# Mutating a helical minibinder against a bacterial YceI-like protein

The target was a bacterial lipid/polyisoprenoid-binding YceI-like domain-containing protein: MRWNLDPTHTSVEFAVRHMMIATVKGTLNLKEGYVETDEGGKPLRVEARLDARSIHTGVADRDNHLRSPDFLDVENHPEIVFRSEKITPLGEGRYRVEGEVTIRGVTRPLSFEVETHGPAKDPWGNERIAAHFEGKLNRKDFGLTWNVPLEMGGVLVGEEVRFSVDTEAVKAQEAVAR

The starting design was a 65-residue minibinder: VNEALMSDGDRQWYRWYRQMMRYSRQEARDSAPGSEDRRENLRAYRFYRRRLRLFLRRWRRRIAQ

The two are predicted to dock like this:
Amino acid sequence: MRWNLDPTHTSVEFAVRHMMIATVKGTLNLKEGYVETDEGGKPLRVEARLDARSIHTGVADRDNHLRSPDFLDVENHPEIVFRSEKITPLGEGRYRVEGEVTIRGVTRPLSFEVETHGPAKDPWGNERIAAHFEGKLNRKDFGLTWNVPLEMGGVLVGEEVRFSVDTEAVKAQEAVAR
Amino acid sequence: VNEALMSDGDRQWYRWYRQMMRYSRQEARDSAPGSEDRRENLRAYRFYRRRLRLFLRRWRRRIAQ
Repeated sequence: MRWNLDPTHTSVEFAVRHMMIATVKGTLNLKEGYVETDEGGKPLRVEARLDARSIHTGVADRDNHLRSPDFLDVENHPEIVFRSEKITPLGEGRYRVEGEVTIRGVTRPLSFEVETHGPAKDPWGNERIAAHFEGKLNRKDFGLTWNVPLEMGGVLVGEEVRFSVDTEAVKAQEAVAR
Repeated sequence: VNEALMSDGDRQWYRWYRQMMRYSRQEARDSAPGSEDRRENLRAYRFYRRRLRLFLRRWRRRIAQ
């Protein structure tokens, strides 16, 4: 069975420490994604595509730099892509997801634990599963080694990027006209 | 929260998240203390409470533009 991720009910948040005194927080938008399950609803495969152009930290000059060739280079790498390789049930609707993420054309392993709830019917009668997961990655593993200018230019930020994702998956239907 | 400021679609989602949250809380209350059902419904309650909070944060951001 196929379940489509809902971009309008997906929140991808990230945070990076600025020296020892502040945290830079931001978001990315989901472009599209899906989960494939067996008939019992066990997840078999996940793929998600984030819109790298949508990076938002609340400071326009910083967001422009993050999109530039010096960092994400979104004109040449408009998507951040995750593809699962192994999904292991942990019980009680929890799963360990192991896969690969591609950022700025560089692919690296990424693993996290997902908590799920549902299925439940949404207001339009579609089956929907909610999911939450957190994790971390090192931006230098993707060649993102440049300093992000924060206010006074050139100040080093931490290498560890922490992320928190909340999303919902909607069971795909063959034909729905209402 | 002032629902009158919401679009019809936003109001439907807001009410659905609130209903799921309240339903999960009630199912937990109806479950035996220490039971698996109570634990599962409390997790669902916290999960839908979180989803409602995130929905409202995004909605407030939209109307502030």

The site combined a face of the target's strands with neighbouring loops. Binder helix 1 lay against target H9 and the K121–W124 stretch. Helix 2 crossed target H117, A130 and H132 and presented arginines to the acidic E13, E92, D166 and E168.

All structures and effects described here were computed, and none was measured by experiment. Each variant was made from, and compared with, the best design so far, called the working design.

## R50->Q

Binder R50, on helix 2, formed a salt bridge with target D166 and a hydrogen bond to S164. Binding by the R50->Q variant was predicted to trail that of the working design. No reliable pose emerged, but glutamine is shorter and uncharged, so loss of the pairing with D166 was a plausible cause.

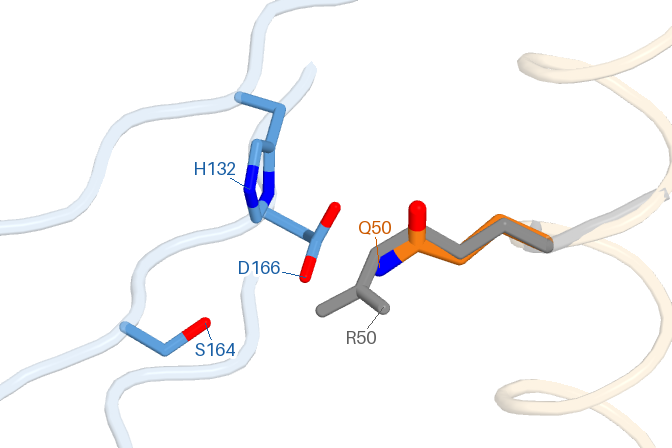
R50->Q laid onto the earlier pose near target H132, S164 and D166, with the old side chain gray, the new one orange and target residues blue. Each close-up shows one of several predicted models, with close polar atoms joined by dashes; a bond that most other predictions lack is treated as absent in the text.

## R50->Y and R57->H

This variant replaced two helix 2 arginines, R50 opposite target D166 and R57, which formed a salt bridge with target E13. Following these mutations, the complex showed impaired binding in the model. Its geometry was uncertain. Tyrosine and a largely neutral histidine would both be poor substitutes in a salt bridge, although their separate effects could not be distinguished.

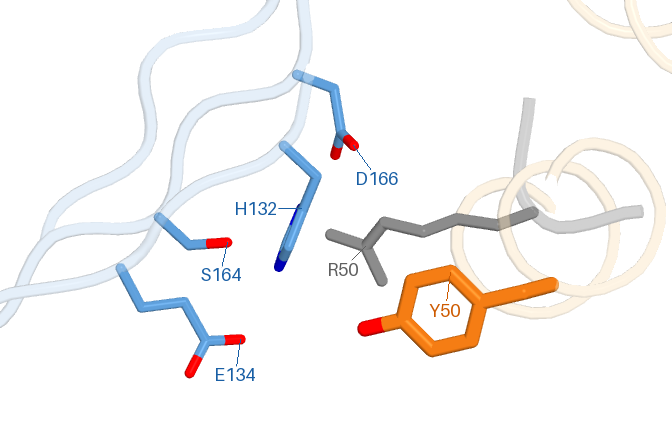
R50->Y beside target H132, E134, S164 and D166.

## F47->L and R50->E

Binder F47, on helix 2, rested on target H117, A130, A131 and H132, one turn from the R50 salt bridge. Upon F47->L and R50->E, the complex was predicted to form less readily, and the binder could not be placed with confidence. Leucine may have covered less of the strand surface, while glutamate would have faced the like charge of target D166.

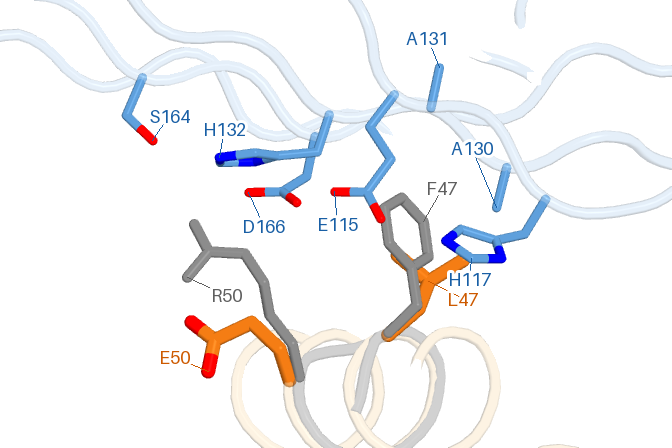
F47->L and R50->E laid onto the earlier pose near target H117, A130, H132 and D166.

## R43->Q and R58->F

Binder R43 paired with E92 in a target loop, and R58, further along helix 2, hydrogen-bonded to the backbone of target T10. Under the R43->Q and R58->F variant, interaction with the target was expected to be disfavoured. No dependable structure was obtained. Glutamine lacks the charge and phenylalanine the hydrogen-bond donors, so either loss could have contributed.

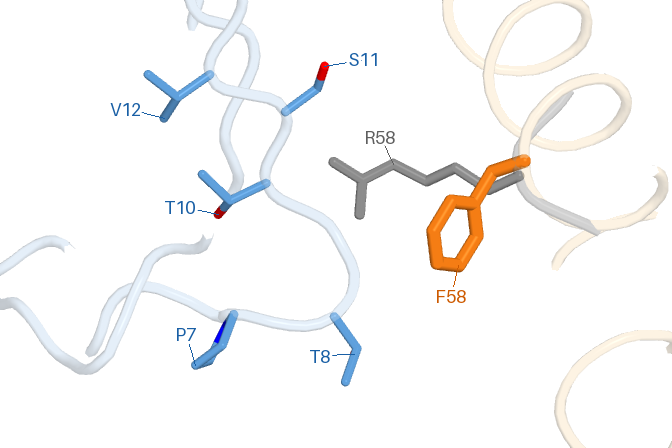
R58->F laid onto the earlier pose near target T8, T10 and S11.

## Y17->E and R58->K

Binder Y17, on helix 1, lay against target H9 and E168 and hydrogen-bonded to the latter. It was mutated along with R58, the partner of the target T10 backbone. Judged against the working design, the pair conferred diminished predicted binding, with an unresolved pose. Glutamate might have repelled E168, and lysine, though still positive, may not have reproduced arginine's hydrogen bond.

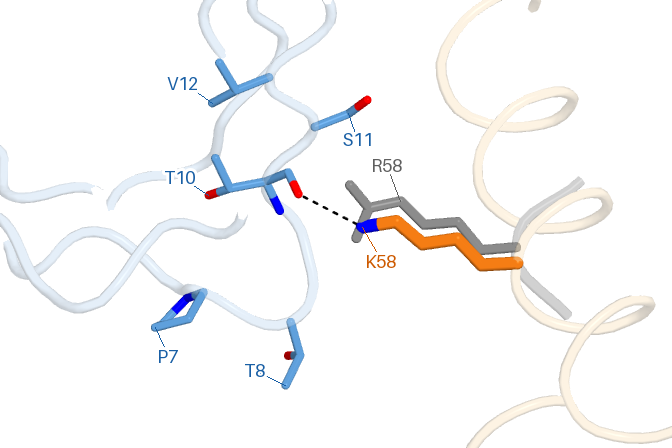
R58->K beside target T8, T10 and S11.

## Y17->W and E36->N

Here Y17 was again changed beside target H9 and E168, together with helix 2 residue E36, which sat close to the like-charged target E92. The variant's computed target affinity was similar to that of the working design, and it was not carried forward. Its pose remained doubtful. Tryptophan may have preserved aromatic packing, or relief of repulsion by asparagine may have offset a loss at position 17.

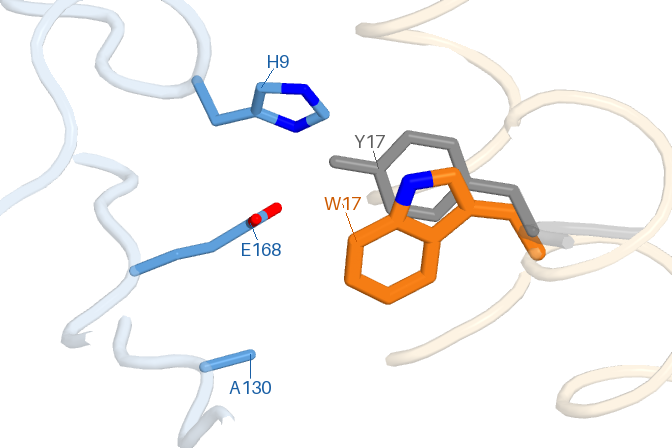
Y17->W beside target H9, A130 and E168.

## F47->K and L54->K

Two hydrophobic residues of helix 2 became lysines: F47, over the patch around target A130, and L54, which touched target D166. Binding by this variant was predicted to fall below that of the working design. No trustworthy pose showed where the lysines went. Losing the ring at 47 could have been costly, which left the merit of lysine at 54 unknown.

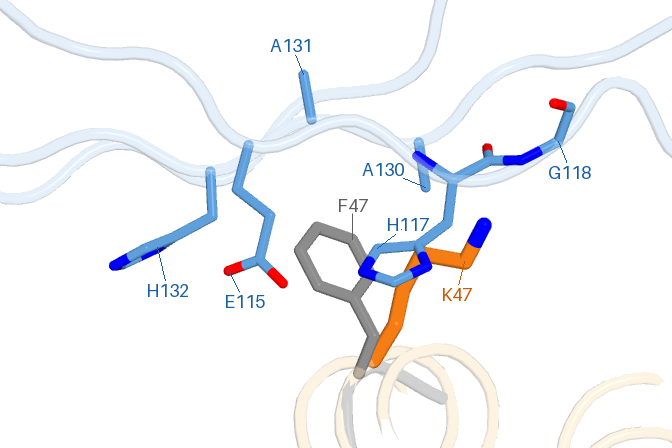
F47->K laid onto the earlier pose near target H117, A130 and H132.

## W13->D

Binder W13, on helix 1, nestled among target H9, D122, P123, W124 and R128. Following W13->D, the modelled complex showed impaired binding and no well-defined arrangement. A short, negative side chain would probably have left this space unfilled while bringing its charge near target D122.

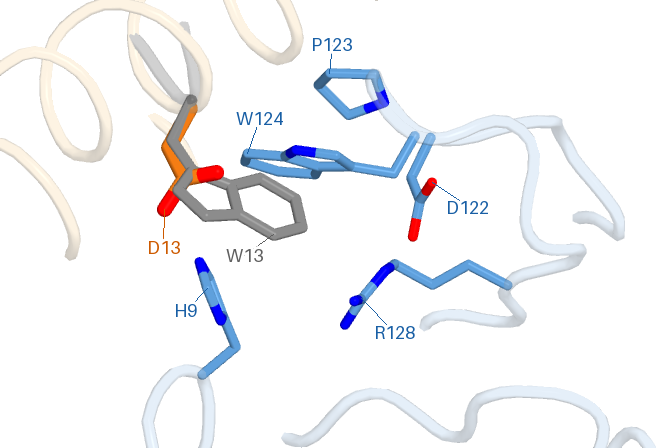
W13->D laid onto the earlier pose near target H9, D122, P123, W124 and R128.

## W16->F

One turn along helix 1, W16 lay across target K121, D122 and P123 and hydrogen-bonded to the K121 backbone. Upon W16->F, the complex was expected to form less readily. The new contacts could not be established. Phenylalanine is aromatic but smaller and lacks the indole NH, suggesting that a ring alone was insufficient here.

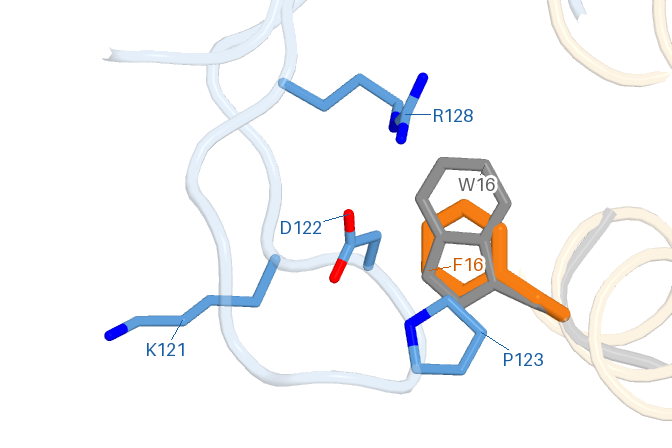
W16->F laid onto the earlier pose near target K121, D122, P123 and R128.

## F47->N and L54->Y

These mutations placed a small polar residue where F47 covered target H117 and A130–H132, and a ring where L54 met target D166. Under this variant, interaction with the target was predicted to be disfavoured, and the pose was unreliable. All three replacements of F47 had now fared worse, consistent with a need for its ring, but each had come with a second mutation.

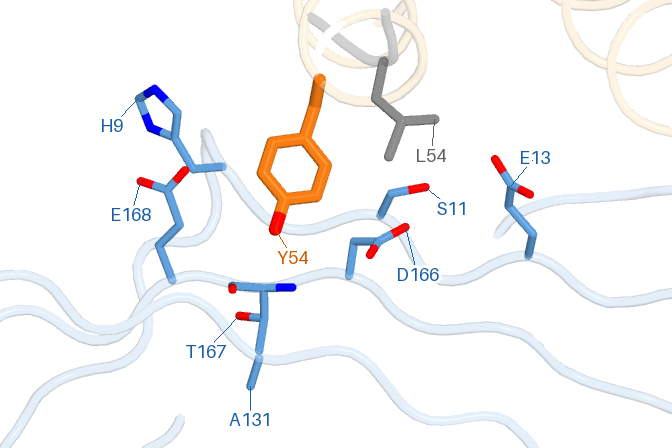
L54->Y beside target S11, E13, D166 and E168.

## W16->V and R51->Y

Binder W16 was mutated at its contact with target K121–P123. So was R51, on helix 2, which bridged target D166 and E168 and hydrogen-bonded to the H9 backbone. Judged against the working design, the mutations conferred diminished binding in the calculation. No convincing pose was found. Valine offers neither the breadth nor the NH of tryptophan, and tyrosine cannot balance two carboxylates, so both changes were plausible liabilities.

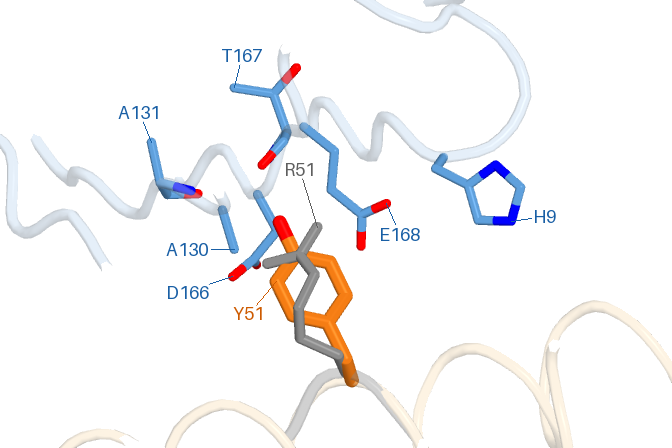
R51->Y laid onto the earlier pose near target H9, D166 and E168.

## R57->Q

The R57 salt bridge with target E13 was now altered on its own. Predicted target affinity for the R57->Q variant was similar to that of the working design, which was retained. Glutamine made only marginal contact with E13, implying that this particular salt bridge contributed little.

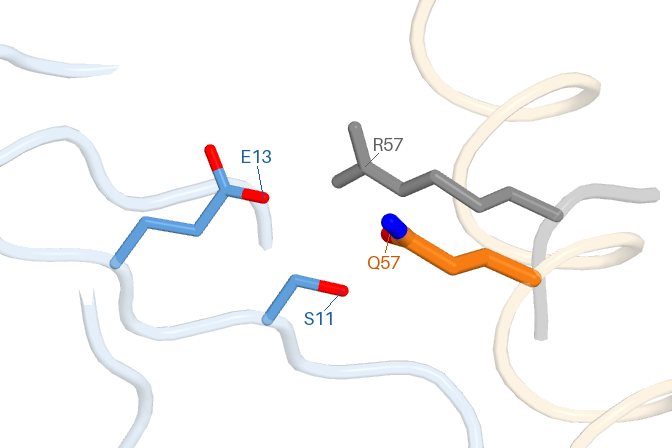
R57->Q beside target S11 and E13.

## Q12->R

Binder Q12, on helix 1, leaned on W124 in a target loop. Binding by the Q12->R variant was predicted to resemble that of the working design, and the mutation was not kept. Arginine maintained the W124 contact and added a hydrogen bond to the target P123 backbone, while binder W16 lost its packing against K121. The gain and loss may have cancelled.

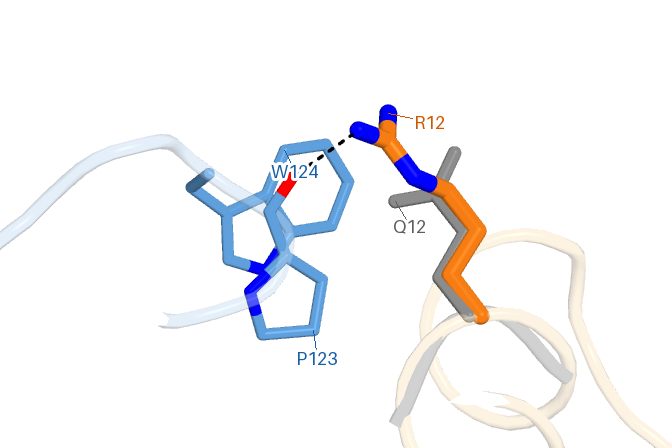
Q12->R beside target P123 and W124.

## W13->K

Binder W13, surrounded by target H9, D122–W124 and R128, was next changed to lysine. Following W13->K, the complex showed essentially unchanged computed binding, although its pose was uncertain, and tryptophan was retained. Unlike aspartate, lysine has a long aliphatic stem and a charge complementary to D122. These features might explain why it was better tolerated, but no contacts could confirm this.

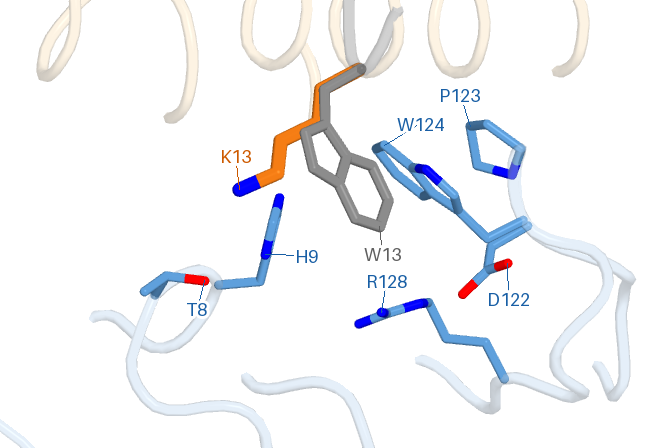
W13->K laid onto the earlier pose near target H9, D122, W124 and R128.

## L54->R

Binder L54 touched target D166, placing a hydrocarbon side chain on a polar, acidic surface. Upon L54->R, the complex was predicted to form far more readily, and this variant became the working design.

R54 packed against and hydrogen-bonded to target S11 and formed a salt bridge with E13, which binder R57 relinquished. Elsewhere, binder Y17 gained a hydrogen bond to target H9, R39 paired with E92 and E36 came to touch E92, while R51 lost its packing against E168. Arginine's reach and multiple donors probably let it engage S11 and E13 together. The earlier lysine and tyrosine had accompanied F47 mutations, so neither offered a clean comparison.

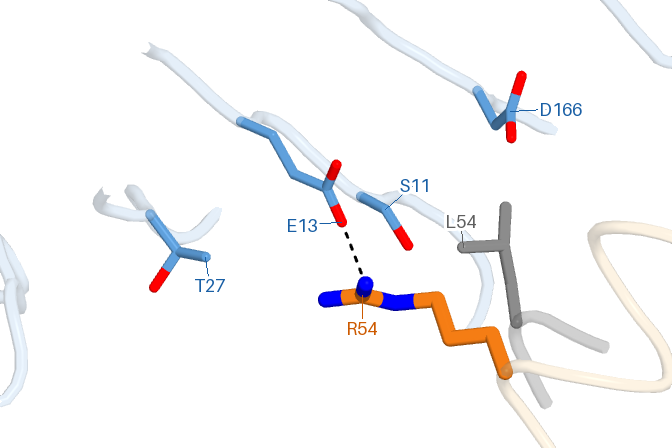
L54->R beside target S11, E13 and D166.

## Q12->G and Y17->E

In the new working design, binder Q12 rested on target P123, and Y17 packed against and hydrogen-bonded to both H9 and E168. Under the Q12->G and Y17->E variant, interaction with the target was predicted to be strongly disfavoured, so both mutations were discarded.

G12 made no stable contact, and E17 lay near the like-charged E168. The binder shifted, and its W13 lost target D122, P123 and R128, while helix 2 gained contacts with target E115, T116 and H117. Charge repulsion and glycine's tendency to loosen helices could both have displaced helix 1.

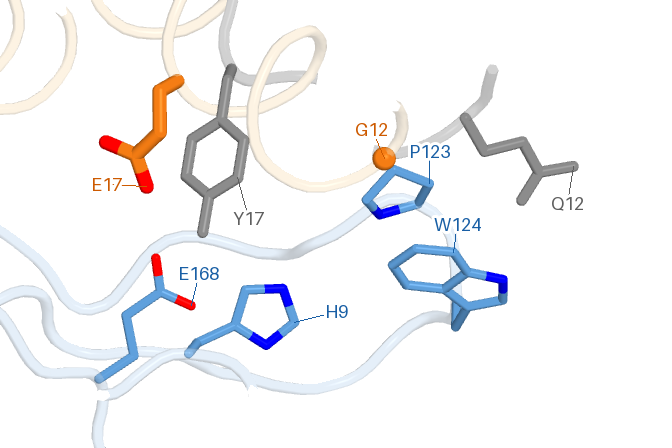
Y17->E and Q12->G beside target H9, P123, W124 and E168.

## E36->A and E40->M

Binder E36 and E40, one turn apart on helix 2, both touched target E92, with E36 close enough for the charges to conflict. Judged against the working design, E36->A and E40->M conferred improved predicted binding, and both were carried forward. Alanine and methionine each still packed against E92. Removing two negative charges probably eased repulsion where binder R39 and R43 engaged the same glutamate, although neither mutation was tested alone.

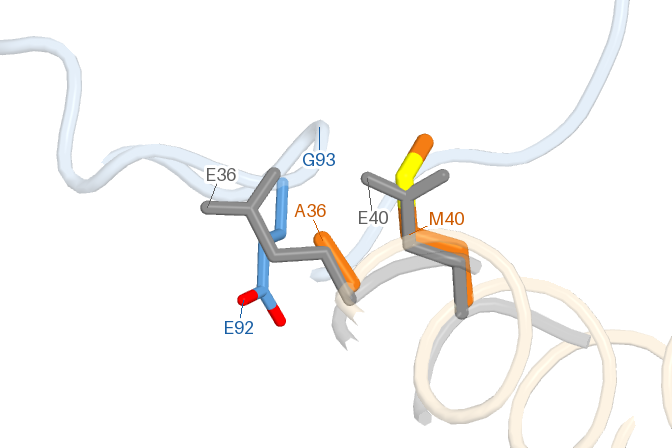
E40->M and E36->A beside target E92 and G93.

## The resulting design

The best design overall carried L54->R, E36->A and E40->M: VNEALMSDGDRQWYRWYRQMMRYSRQEARDSAPGSADRRMNLRAYRFYRRRLRRFLRRWRRRIAQ

Its predicted binding was far better than that of the starting design, and its interface was modelled with confidence.

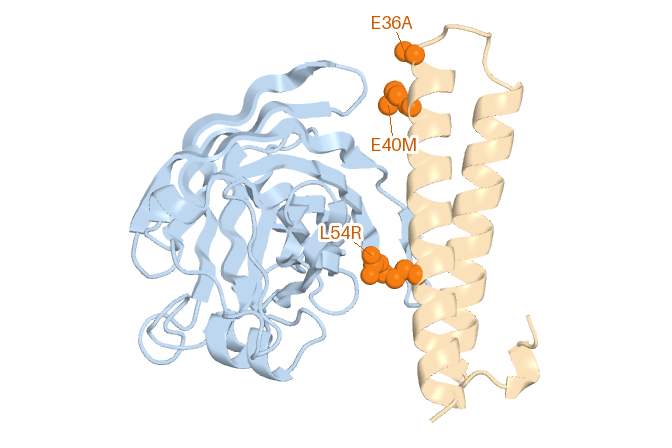
The whole final complex, with the target pale blue, the binder pale orange and side chains differing from the start shown as orange spheres.

## What this target wants from a binder

The predictions favoured arginines along helix 2, facing the target's acidic residues. The clearest cases were binder R54, which reached target S11 and E13, and R50, which paired with D166. Binder R51 bridged D166 and E168, and R58 hydrogen-bonded to S11, but these were changed only in double mutants. Near target E92, the models preferred neutral side chains at binder positions 36 and 40 alongside R39 and R43.

Aromatic residues supplied the complementary packing. Binder W16 was preferred even to phenylalanine against target K121–P123. Less direct evidence supported F47 over target H117, A130 and H132, and Y17 beside H9 and E168. Position 13 appeared to need a long side chain, with tryptophan giving the better-defined pose, whereas position 57 tolerated glutamine and position 12 arginine.

The predictions argued against shrinking the aromatic residues and, most consistently, against placing negative charge opposite the target's carboxylates, as at binder positions 13, 17 and 50.